A binder for this site had to suit a chemically mixed surface, where charged side chains lay beside nonpolar groups and stretches of loop backbone. Covering nonpolar surface releases water favorably, but any polar group buried along with it needs a new partner. The target was an EfeO-type cupredoxin-like domain-containing protein from the Terrabacteria group, and the binder was a 113-residue nanobody. All structures were computed, and the changes in binding are predictions that no experiment has checked.

Target sequence: MSPAQRVPLRAAATAGCAVLVLASCTNTQASINRRPQGGTATASAVDGLQQIIVKTGDTYRFDPATIIVHPGRVRVVLINTGKGAPHNWTLRGDAIGLGTPLASSGQTKTATFDAPAPGHYTVVCTIHEKQGQTGQLVVLKN

Starting nanobody: QVQLQESGGGLVQPGGSLRLSCAASGTFHSEGQLGWYRQAPGKERELVASIYGDGDTQYAESVEGRFTISRDNVKNTLYLQMNSLKPEDTAMYYCRDFFSRSWGQGTQVTVSS

Numbering runs sequentially along each chain rather than by an antibody scheme. Every swap was made in the binder, and each mutant was built from and compared with the current lead, initially the starting nanobody.

## Mutant 1: H29R

H29R in CDR1 was expected to lower affinity for the target. His29 had only grazed target Thr112, and the mutant could not be placed reliably. So marginal a contact explained little, though added positive charge near target Arg73 may have been unfavorable.

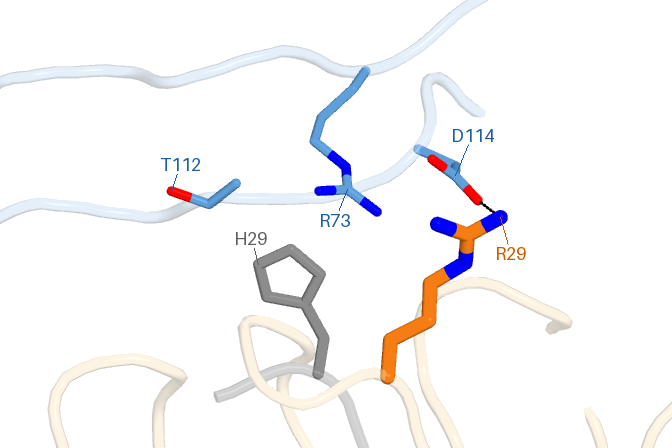
The H29R swap near target Arg73, Thr112 and Asp114, with the old side chain gray, the new one orange and target residues blue. Dashes in these pictures mark polar contacts in a single prediction; the description keeps to bonds found in a majority of the models.

## Mutant 2: D54E and F98S

D54E with F98S was predicted to weaken binding. In CDR2, Asp54 had formed a salt bridge with target Lys109; in CDR3, Phe98 had rested against target Gly97 and Leu98. No dependable complex emerged. Glutamate lengthened the acid's reach and serine removed nonpolar surface, and either could have been responsible.

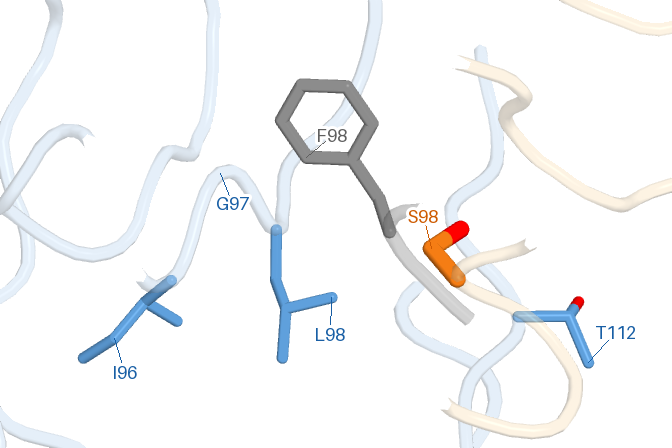
F98S beside target Ile96, Gly97 and Leu98.

## Mutant 3: Y52F and S100T

Applied to the current lead, Y52F and S100T strongly favored modeled binding, and both were carried forward. Phe52 in CDR2 lay against target Thr100 and Pro101, as tyrosine had. In CDR3, the binder's Thr100 brushed target Asp114, whereas serine had lacked a steady contact. Removing a hydroxyl may have made the ring cheaper to bury, but these small contact changes neither explained the gain's size nor identified its source.

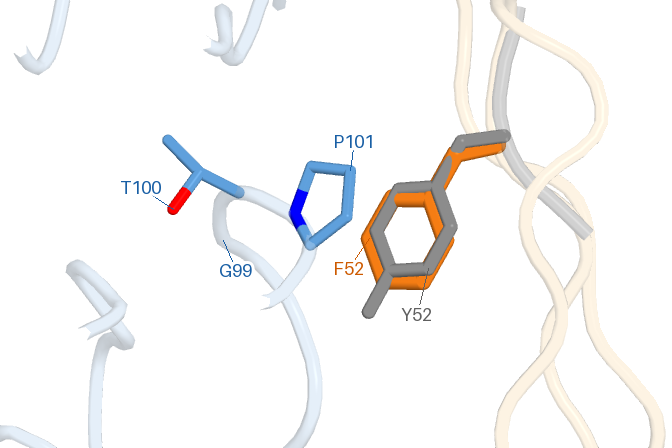
Y52F beside target Gly99, Thr100 and Pro101.

## Mutant 4: F52I and R101F

F52I with R101F was expected to lower affinity sharply. Phe52 had covered target Thr100 and Pro101, and Arg101 in CDR3 had leaned on target Pro116. The mutant's placement was uncertain. Both replacements were hydrophobic, suggesting that nonpolar character alone was insufficient at one or both positions.

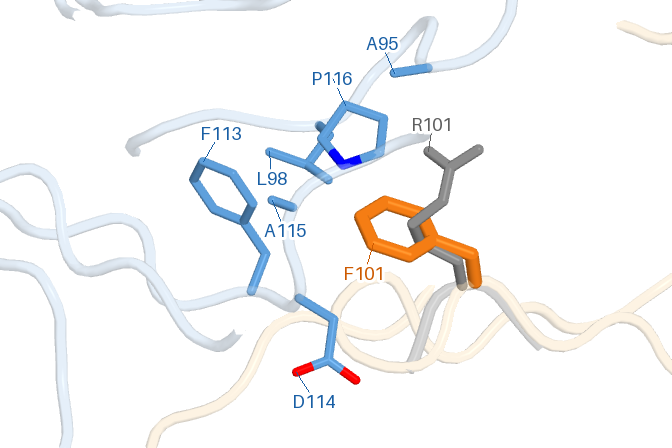
R101F near target Leu98, Asp114 and Pro116, with the mutant laid onto the earlier design's pose.

## Mutant 5: Q33R and R101D

Q33R with R101D was predicted to weaken binding greatly, leaving no credible pose. Gln33 in CDR1 had hydrogen-bonded to the backbone of target Gly97 and Gly99, a geometry the longer arginine might not reproduce. Aspartate, meanwhile, offered less surface than Arg101 for target Pro116 and brought negative charge near target Asp114.

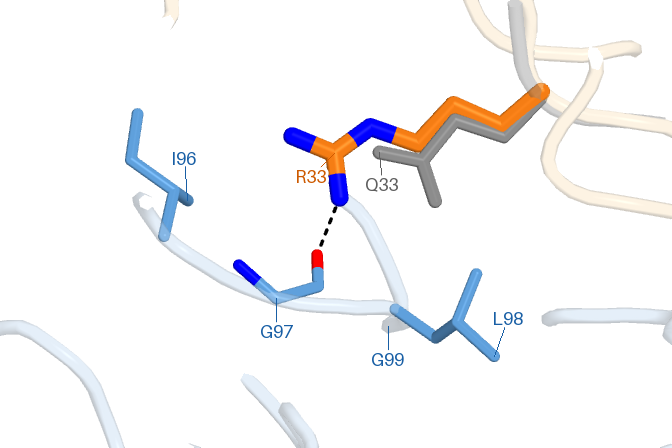
Q33R beside the target loop from Ile96 to Gly99.

## Mutant 6: R101V

Applied alone, R101V strongly disfavored predicted binding. Arginine's contact with target Pro116 gave way to an unresolved binding mode. This single swap showed the position's sensitivity, perhaps because short, branched valine lacked both reach and a polar tip.

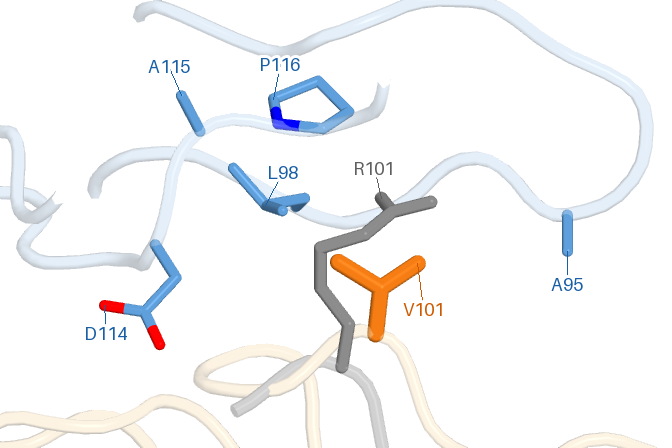
R101V near target Leu98, Asp114 and Pro116.

## Mutant 7: F52T and F98I

F52T with F98I was expected to reduce affinity substantially. The two rings had covered target Thr100 and Pro101, and Gly97 and Leu98, respectively. Their smaller, beta-branched replacements may have fitted this loop poorly, but no trustworthy structure was available to show how.

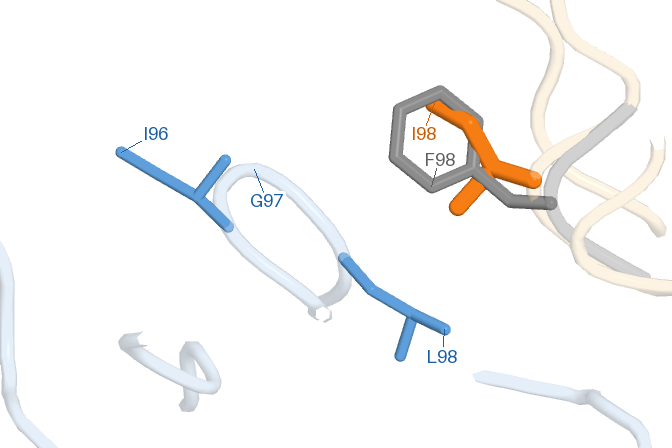
F98I near target Ile96, Gly97 and Leu98, with the mutant superimposed on the earlier design's pose.

## Mutant 8: R101Q

R101Q was predicted to improve binding and joined the lead. Where arginine had packed against target Pro116, glutamine hydrogen-bonded to the backbone of target Asp114. A flexible, neutral side chain with a polar tip apparently suited this spot, consistent with the poorer showing of valine and the mutants containing phenylalanine or aspartate here.

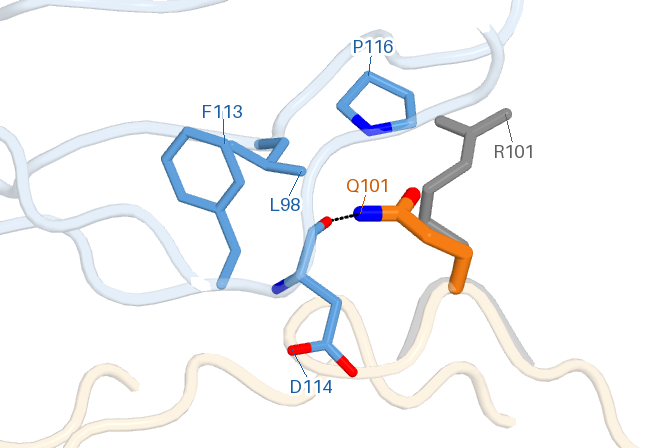
R101Q near target Phe113, Asp114 and Pro116, with the old binder laid onto the new pose.

## Mutant 9: Q33E and F98W

Applied to the current lead, Q33E and F98W heavily disfavored computed binding, and the complex was poorly defined. Unlike Gln33, a glutamate side chain could not donate hydrogen bonds to the backbone at target Gly97 and Gly99. Tryptophan may also have crowded target Gly97 and Leu98, where Phe98 had sat.

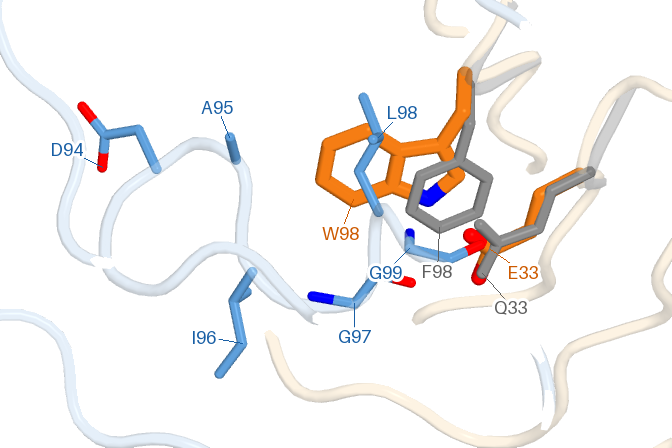
F98W and Q33E along target Asp94 to Gly99, with the mutant laid onto the earlier design's pose.

## Mutant 10: G32Y

G32Y in CDR1 was expected to lower affinity considerably. Glycine had scarcely touched target Thr112, whereas tyrosine packed against target Thr112 and Phe113 and hydrogen-bonded to both side chain and backbone of target Asp114.

The binder also shifted. Its Glu31 gained a salt bridge to target Arg73, and its Gln58 a hydrogen bond to the backbone of target Leu102. However, Glu31 lost its hydrogen bond to target Thr112, and binder Phe99 lost its packing against target Arg73 and Thr112. The new ring seemingly displaced interactions worth more than those it added.

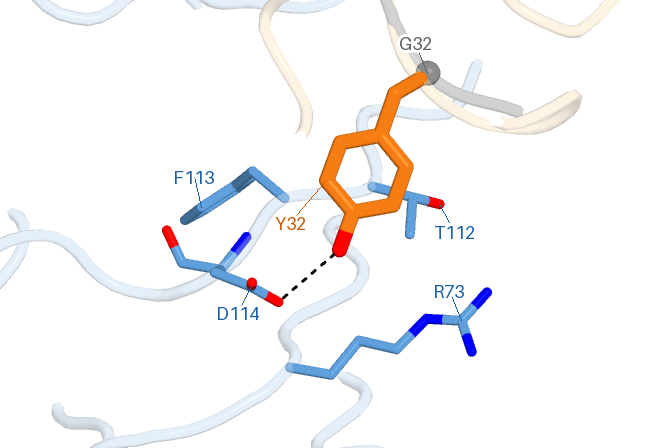
G32Y among target Arg73, Thr112, Phe113 and Asp114.

## Mutant 11: Q58I and F98K

Q58I with F98K was predicted to weaken binding markedly, and no convincing arrangement was found. Gln58 in CDR2 had only skimmed target Asn88, Pro101 and Leu102. Putting a charge where Phe98 had met target Gly97 and Leu98 was a plausible cost, though it was not isolated.

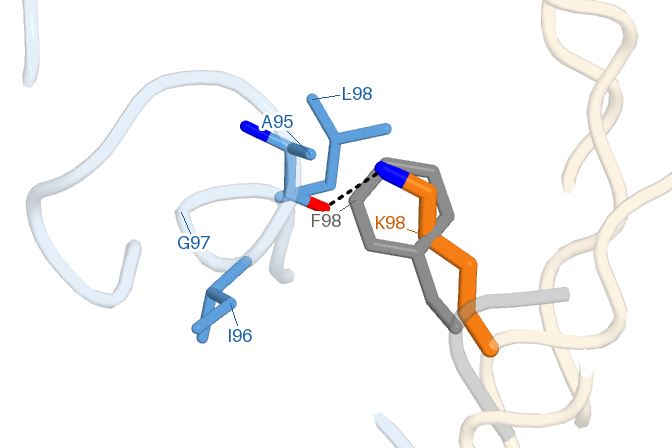
F98K beside target Ile96, Gly97 and Leu98.

## Mutant 12: F52R and D56A

Together, F52R and D56A strongly disfavored modeled binding, leaving the binder's position in doubt. Phe52 and Asp56 in CDR2 had both contacted target Pro101, and Asp56 had formed a salt bridge with target Lys109. Removing that acid while adding arginine probably made the loop less complementary to the lysine.

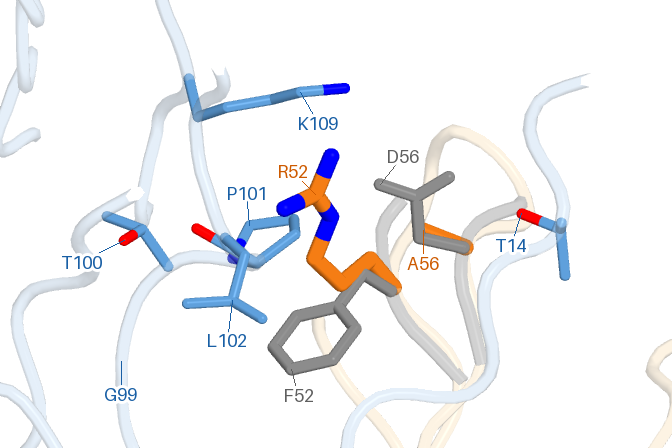
F52R and D56A near target Thr100, Pro101 and Lys109, with the mutant overlaid on the earlier design's pose.

## Mutant 13: F98Y and T100H

F98Y with T100H was expected to lower affinity steeply. Tyr98 still lay against target Gly97 and Leu98, and His100, like threonine, just reached target Asp114. The binder shifted, possibly to accommodate the added bulk, but the retained contacts did not explain the loss.

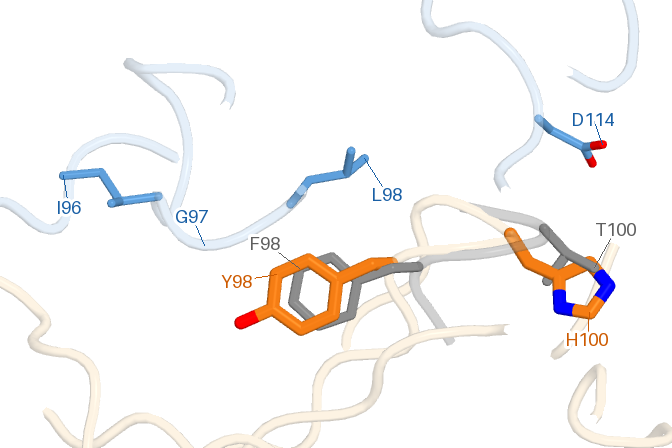
F98Y and T100H near target Gly97, Leu98 and Asp114.

## Mutant 14: G32Y and F52D

G32Y with F52D was predicted to weaken binding severely, with no reliable complex. Tyrosine in place of the glycine beside target Thr112 had already been costly alone. Aspartate additionally replaced the ring covering target Thr100 and Pro101, but its own effect could not be separated.

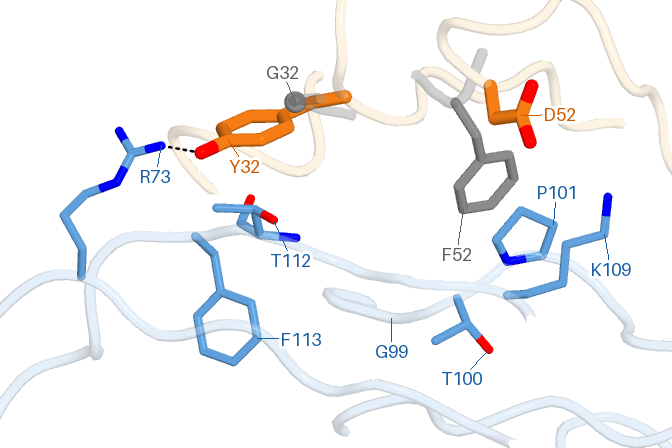
G32Y and F52D near target Thr100, Pro101, Thr112 and Phe113.

## Mutant 15: Y59F

Applied to the current lead, Y59F in CDR2 was roughly binding-neutral in the prediction and was not kept. Neither ring contacted the target consistently, so the hydroxyl presumably mattered little to the interface.

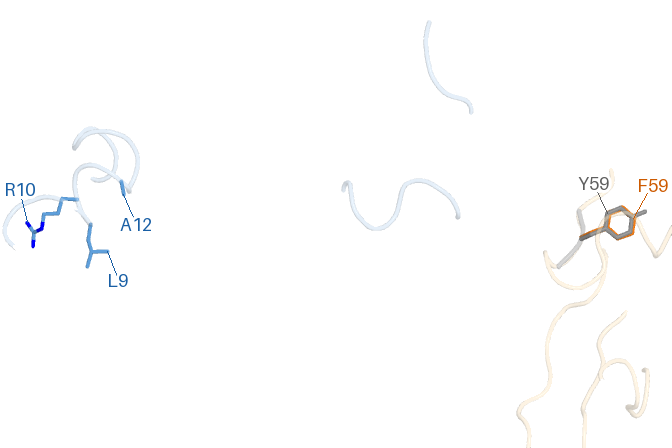
Y59F with target Leu9, Arg10 and Ala12.

## Mutant 16: R96G and F98L

R96G with F98L was expected to raise affinity, and both CDR3 swaps were retained. Arg96 had lightly touched target Asp94, Ala95 and Ile96, while glycine made no steady contact. The binder's Leu98 kept the packing against target Leu98 but not Gly97, and the pose shifted. Less bulk may have let the loop settle better, though neither swap could be credited alone.

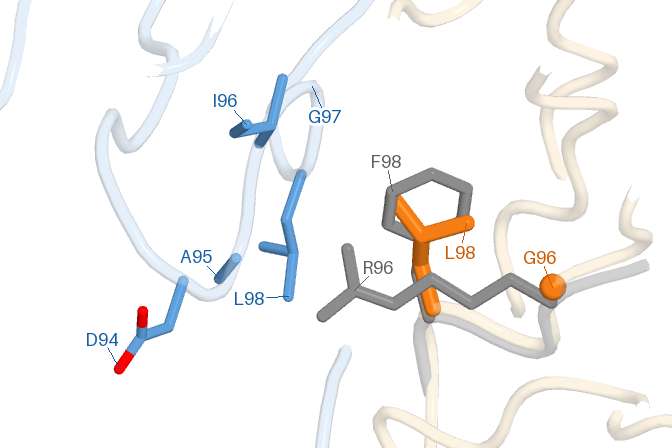
F98L and R96G along target Asp94 to Leu98.

## What the predictions favored

Mutant 16 was the best design overall, with a confidently modeled interface and far better predicted binding than the start. It carried Y52F, R96G, F98L, S100T and R101Q.

Final nanobody: QVQLQESGGGLVQPGGSLRLSCAASGTFHSEGQLGWYRQAPGKERELVASIFGDGDTQYAESVEGRFTISRDNVKNTLYLQMNSLKPEDTAMYYCGDLFTQSWGQGTQVTVSS

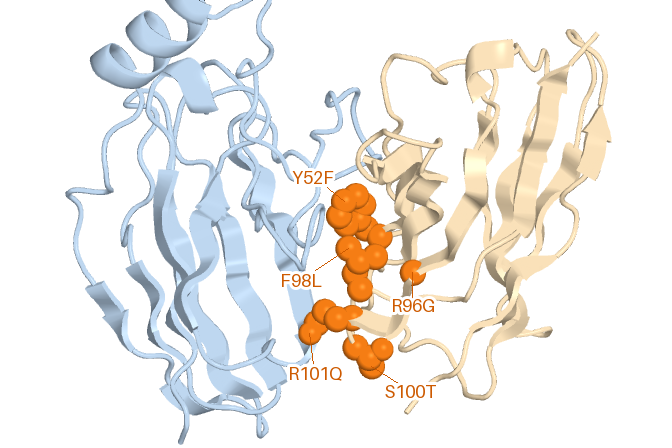
The final complex, with the target pale blue, the binder pale orange and side chains that differ from the start as orange spheres.

The predictions favored nonpolar packing flanked by well-placed polar partners. Binder Phe52 covered target Thr100 and Pro101, and binder Leu98 met target Leu98. Binder Phe99, never varied, lay across target Arg73, Thr112, Phe113 and Asp114, pairing backbones with the last. Neutral donors served the target's backbone: Gln33 at Gly97 and Gly99, framework Tyr37 at Ile96, and Gln101 at Asp114, the last also packing against target Leu98 and Pro116. The binder's acids answered the target's bases, Glu31 pairing with Arg75, and Asp54 and Asp56 with Lys109.

In the binder, the predictions argued most directly against tyrosine at position 32, valine at 101 and arginine at 29. Paired swaps suggested, less firmly, avoiding charge at 33, 52 and 98, losing the ring at 52, or enlarging it at 98. Above all, they favored side chains that fitted the existing interface over bulk that added contacts at its expense.